Mutating a nanobody against a Streptomyces acyl carrier protein

The target is an acyl carrier protein from Streptomyces: MSDTTRSADLRDVMGQVLGVDASELADDFGPNQVATWTSLKHLELVVSLEEVYGVSLTQQDVRAMRSVAAVREILAGHGVTA

The starting binder is a 113-residue nanobody: QVQLQESGGGLVQAGGSLRLSCAASGNISSIGRMGWYRQAPGKEREFVAAIPRFSITLYADSVKGRFTISRDNAKNTVYLQMNSLKPEDTAVYYCASGRGDYWGQGTQVTVSS

The site on the target combines its N-terminal segment, including Met1, Asp3 and Thr5, with two helical stretches, Asp12 to Val17 and Glu44 to Tyr53, where valines lie among acidic side chains. Both chains are numbered sequentially, without an antibody scheme. All structures and binding outcomes here are computed, not measured. Each step mutates the template, meaning the best design so far.

We begin with Ile56→His in CDR2, where the isoleucine rests against the target's Asp12, Val13 and Gln16. Under this mutation, predicted affinity moves sharply downward. No reliable pose emerges, but a polar ring plausibly suits the surface around target Val13 less well than an aliphatic chain.

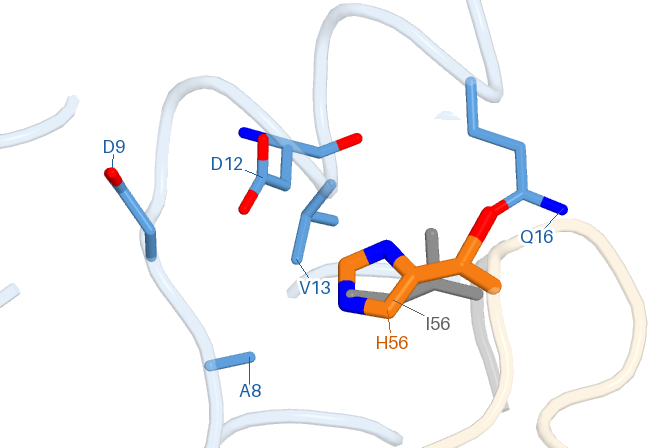
Ile56→His near target Asp12, Val13 and Gln16, with the old side chain gray, the new one orange and target residues blue. These views use one predicted model apiece and draw its polar contacts as dashes; the discussion ignores those that don't recur across predictions.

Phe54→His changes a CDR2 ring lying on the target's Glu44 and Val47. Against the template, this variant loses heavily on predicted affinity. Its placement is uncertain, so I can only suggest that histidine is too polar for this patch.

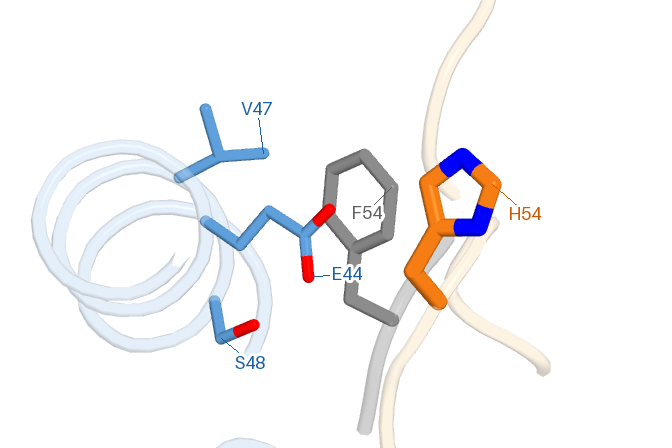
Phe54→His, overlaid on the template's pose, beside target Glu44, Val47 and Ser48.

Pro52→Lys replaces a CDR2 proline that touches the target's Val52. Swap in lysine and the nanobody ends up a much weaker predicted binder. It finds no convincing docking arrangement, perhaps because a charge is costly to bury against valine.

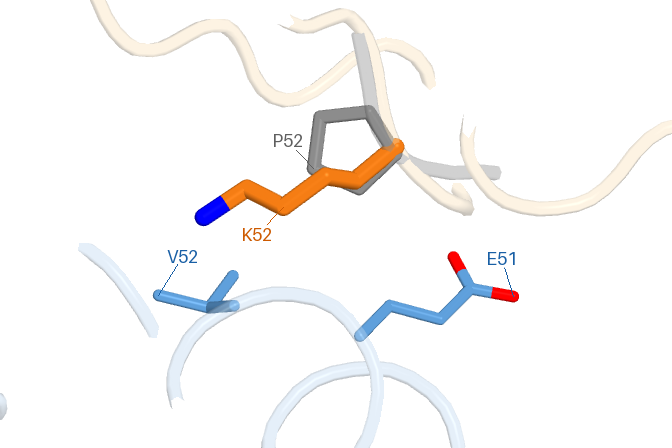
Pro52→Lys, overlaid on the template's pose, near target Glu51 and Val52.

In CDR3, Arg99→His replaces a residue that forms a salt bridge with target Asp3, hydrogen-bonds to the backbone of target Glu51 and Val52, and touches Gly54. Predicted affinity stays about the same, and the template keeps arginine. Histidine bonds to the target's Asp3 and Glu51 backbone and still meets Gly54, apparently preserving enough of the polar network.

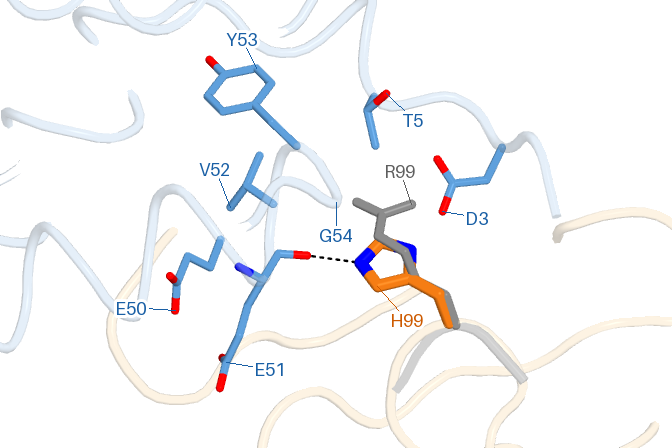
Arg99→His among target Asp3, Glu51, Val52 and Gly54.

The next step is Arg33→Lys + Phe54→Tyr. The binder's Arg33, in CDR1, pairs with target Asp3 and lies against Glu51, bonding to its backbone, while Phe54 covers target Glu44 and Val47. Under these mutations, modelled affinity falls steeply. There is no dependable pose, and the step cannot apportion the loss between them.

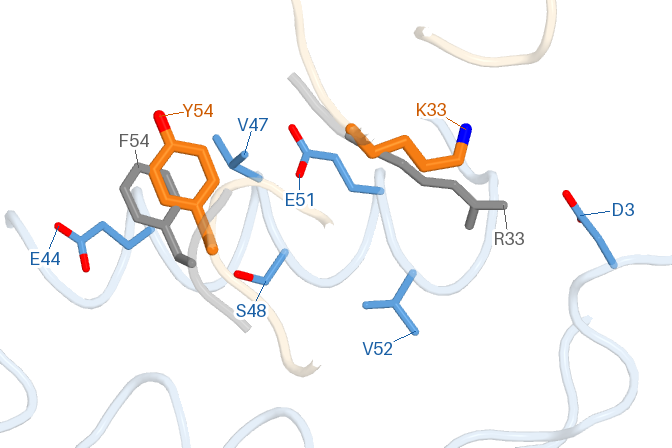
Arg33→Lys + Phe54→Tyr, overlaid on the template's pose, with target Asp3, Glu44, Val47 and Glu51.

Ser29→Phe + Pro52→Tyr changes a CDR1 serine with no consistent target contact and the proline beside target Val52. This variant wins on predicted affinity and becomes the template. Phe29 makes no lasting contact either, but Tyr52 spans target Glu51 and Val52. The binder's Ile56 now reaches target Val17 and its Thr57 hydrogen-bonds to target Gln16, while Arg33 releases target Glu51 and Ser55 loses its bond to the target's Val13 backbone. Tyrosine seems the likelier cause, though neither mutation is tested alone.

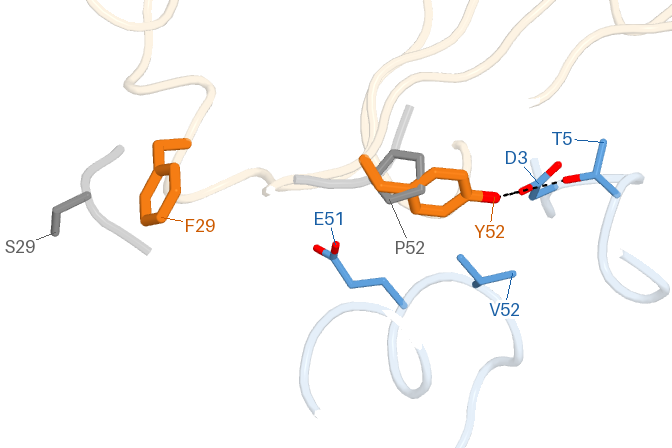
Ser29→Phe + Pro52→Tyr, shown with target Asp3, Thr5, Glu51 and Val52.

Leu58→Val shortens a CDR2 side chain that, in this template, leans on target Ala8. With valine, the nanobody ends up a weaker binder in the prediction. The same contact persists, so the contacts offer no clear explanation.

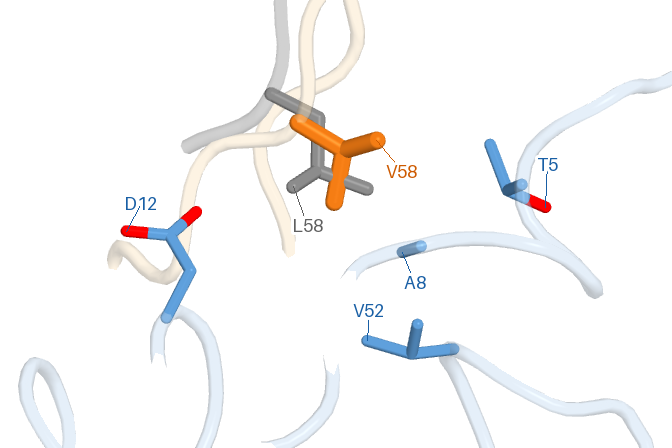
Leu58→Val near target Thr5, Ala8, Asp12 and Val52.

Ile56→Val trims a residue now lying against target Gln16 and Val17. Predicted affinity goes up, and the mutation joins the template. Val56 settles on target Val13 and Gln16. The binder's Arg99 regains its salt bridge to target Asp3 and its bond to the target's Val52 backbone, although it also nears the like charge of target Arg6. A smaller hydrophobe may let the whole interface seat better.

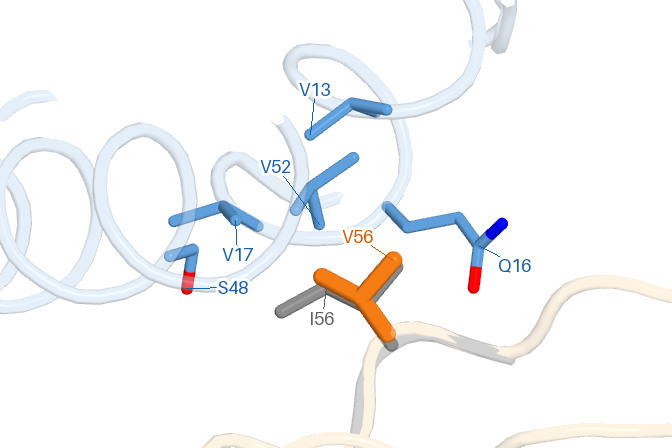
Ile56→Val beside target Val13, Gln16 and Val17.

Phe54→Tyr, now alone, adds a hydroxyl to the ring over target Glu44 and Val47. Computed affinity hardly moves, so phenylalanine stays. Tyrosine covers the same residues, suggesting that the ring is what counts. This casts suspicion on Arg33→Lys in the earlier pair, although the template has since changed.

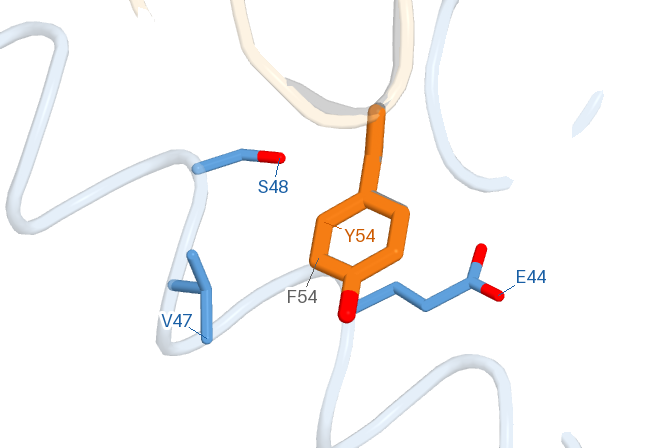
Phe54→Tyr against target Glu44, Val47 and Ser48.

Thr57→Lys alters a CDR2 residue that hydrogen-bonds to target Gln16 through both backbone and side chain. The variant ties with the template on predicted affinity and is not carried forward. Only the backbone bond survives, so the side-chain bond appears dispensable here.

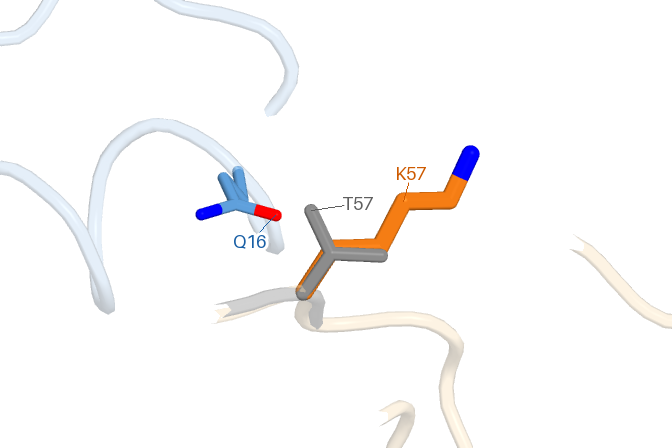
Thr57→Lys next to target Gln16.

Arg33→Gly + Phe54→Leu replaces both an arginine paired with target Asp3 and the ring on target Glu44 and Val47. Swap these in and the expected binding is weaker. Leucine keeps the ring's partners, but glycine has no stable contact. The binder's Phe47, Val56 and Arg99 also let go of the target's Thr5, Val13 and Glu51 backbone, respectively. The missing salt bridge is a reasonable suspect, but leucine may contribute.

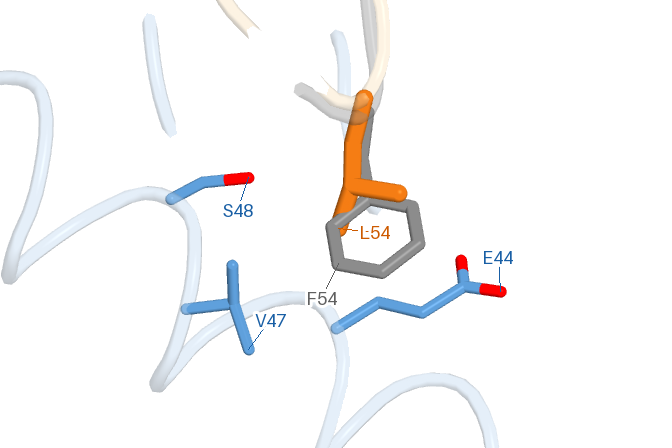
The Phe54→Leu mutation with target Glu44, Val47 and Ser48.

Phe54→Asn puts a small amide in place of that same ring on target Glu44 and Val47. Predicted affinity goes far down, and the binder cannot be placed with confidence. Together with histidine and tyrosine, this suggests that the position needs a sizeable nonpolar surface.

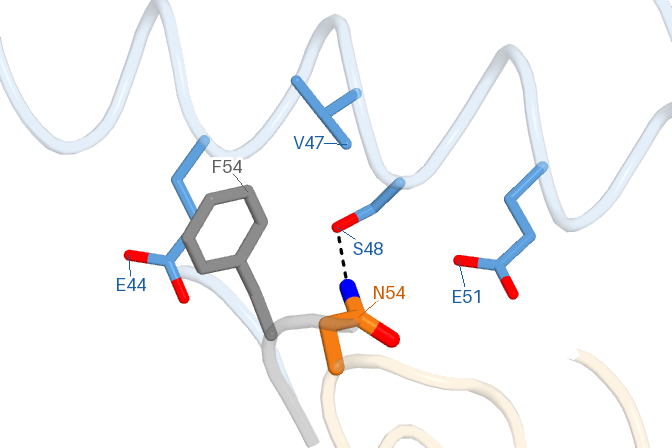
Phe54→Asn near target Glu44, Val47, Ser48 and Glu51.

Arg99→Ile changes a residue that by now pairs with target Asp3, lies against Arg6, and hydrogen-bonds to the target's Thr5 and the backbone of its Glu51 and Val52. Under this mutation, modelled affinity drops sharply. Isoleucine makes no persistent contact, the pose shifts, and the binder's framework loses its hold, with Tyr37 and Arg45 leaving target Met1 and Phe47 leaving target Thr5. Unlike histidine, isoleucine has no side-chain hydrogen bonds to offer, which probably explains the difference.

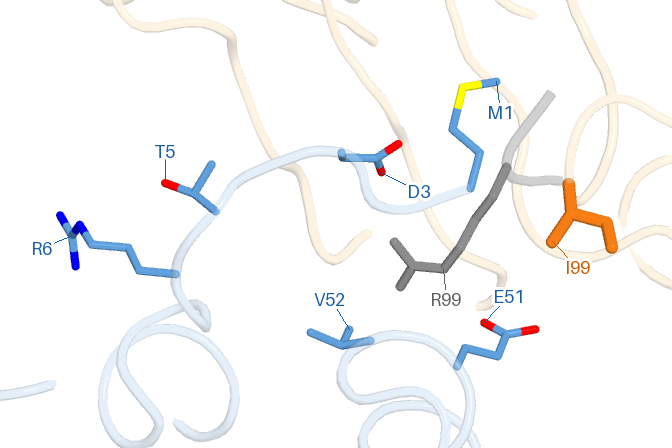
Arg99→Ile with target Met1, Asp3, Thr5, Arg6, Glu51 and Val52.

Arg53→Asn concerns a CDR2 residue that holds target Glu51 by a salt bridge, packing and a backbone hydrogen bond. Against the template, it loses on predicted affinity by a wide margin. Asparagine still touches and hydrogen-bonds to the glutamate, which points to the lost salt bridge as the cost.

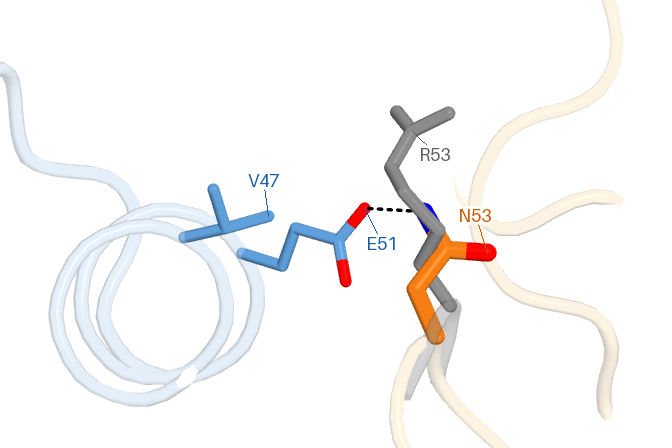
Arg53→Asn beside target Val47 and Glu51.

Next comes Tyr52→Gln + Arg99→Asp. The tyrosine bonds to target Thr5 and covers target Glu51 and Val52, while the arginine links their backbone to target Asp3 and Thr5. With both swapped, the nanobody is predicted to bind far more weakly. No trustworthy pose results. Aspartate could well repel target Asp3, but its effect cannot be separated from the glutamine's.

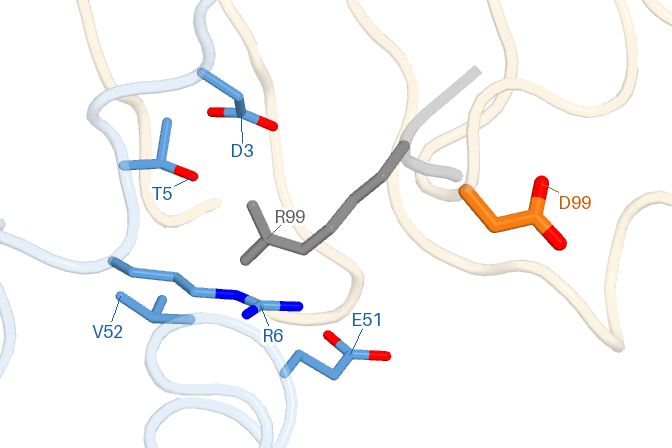
The Arg99→Asp mutation, overlaid on the template's pose, near target Asp3, Thr5 and Arg6.

Tyr52→Val exchanges that ring, with its contacts to target Thr5, Glu51 and Val52, for a small branched side chain. Predicted affinity goes up, and this becomes the template. The new valine sits against target Ser48 and Glu51, and the binder's Arg33 gains contact with target Thr5 and hydrogen bonds to Glu51. Leu58 leaves target Ala8, and Arg99 is no longer close to the charge of target Arg6. Less bulk may give both arginines a better fit.

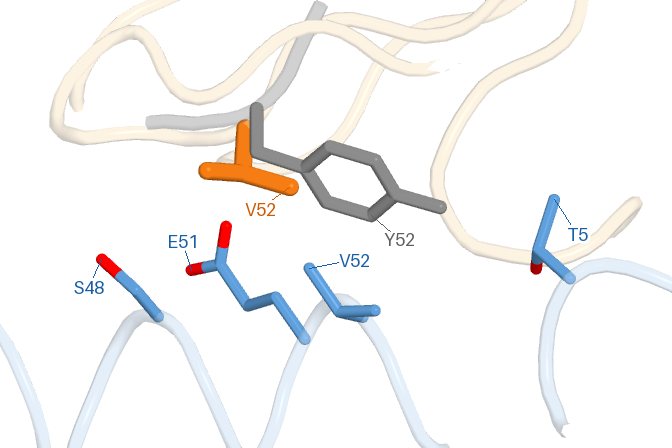
Tyr52→Val among target Thr5, Ser48, Glu51 and Val52.

Arg53→Lys puts a different cation at the position salt-bridged to target Glu51. Under this mutation, computed affinity moves steeply downward. Lysine touches target Val47 and Glu51 and retains the backbone bond, but forms no salt bridge, and the binder's Arg33 loses part of its grip on that glutamate. Charge alone seems insufficient without arginine's reach and geometry.

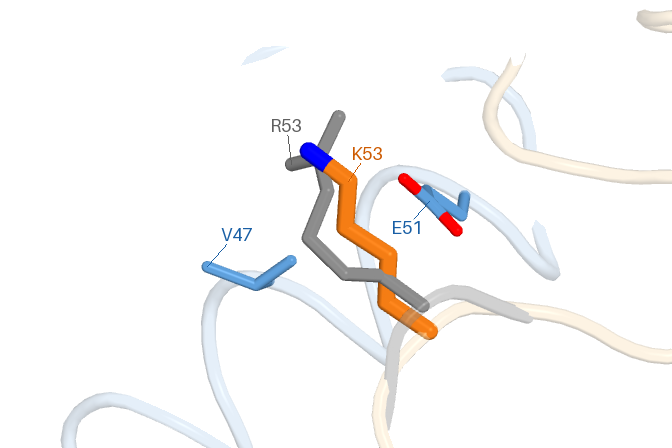
Arg53→Lys beside target Val47 and Glu51.

Thr57→Arg returns to the threonine that hydrogen-bonds to target Gln16. Against the template, the variant loses heavily on predicted affinity. Only the backbone bond remains, but that was also true of lysine, which tied on an earlier template. Here CDR2 picks up other contacts while the binder's Arg33 loses some with target Glu51 and Val52. That rearrangement may be responsible, though the contacts do not settle it.

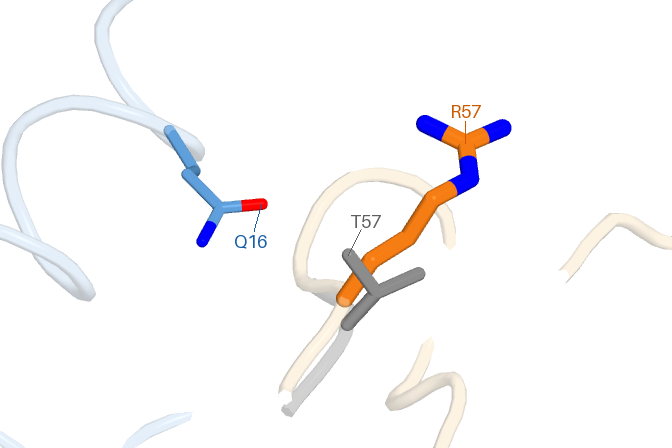
Thr57→Arg next to target Gln16.

Val56→Asp places a carboxylate where valine meets target Val13 and Gln16. Swap it in and the nanobody ends up a much weaker predicted binder, with no well-defined pose. As with histidine here, the likely problem is a polar group on a nonpolar patch, now with negative charge near an acidic surface.

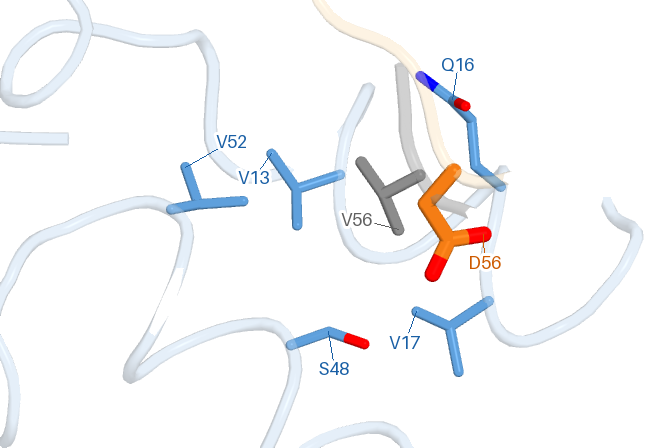
Val56→Asp, overlaid on the template's pose, near target Val13, Gln16 and Val17.

The best design carries Ser29→Phe + Pro52→Val + Ile56→Val. It has a confidently modelled interface and is predicted to bind far better than the start: QVQLQESGGGLVQAGGSLRLSCAASGNIFSIGRMGWYRQAPGKEREFVAAIVRFSVTLYADSVKGRFTISRDNAKNTVYLQMNSLKPEDTAVYYCASGRGDYWGQGTQVTVSS

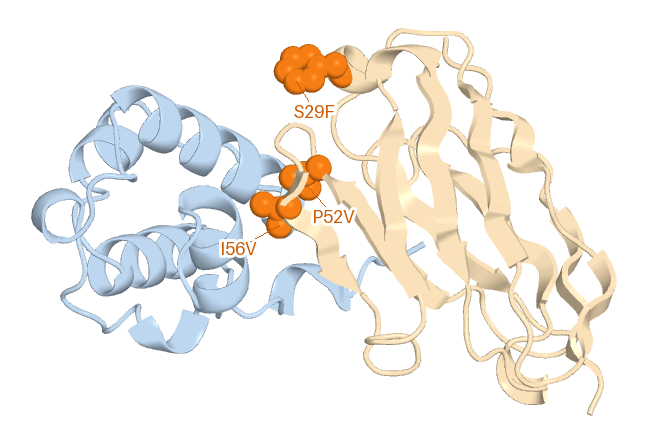
The final complex, with the target pale blue, the binder pale orange and the side chains that differ from the start as orange spheres.

Against this target, the predictions favor arginines anchored on its Asp3 and Glu51. The binder's Arg33 and Arg99 tie the target's Asp3 and Thr5 to the backbone of its Glu51 and Val52, while Arg53 takes the Glu51 side chain. Neither lysine nor asparagine substitutes at binder position 53. Position 99 appears to need hydrogen-bond donors, tolerating histidine in the starting design but not isoleucine later.

Around these anchors, the predictions favor well-sized nonpolar side chains in CDR2: valine at 52 and 56, phenylalanine or tyrosine at 54, and leucine over valine at 58. The binder's Thr57 holds target Gln16, and its framework residues Tyr37, Arg45 and Trp103 gather around target Met1, with Phe47 on target Thr5. Phe29 is carried along with no demonstrated role. The things to avoid in the binder are lysine at 52, histidine or asparagine at 54, polar or charged side chains at 56, and arginine at 57. Acidic as the site is, simply adding positive charge brings no predicted gain.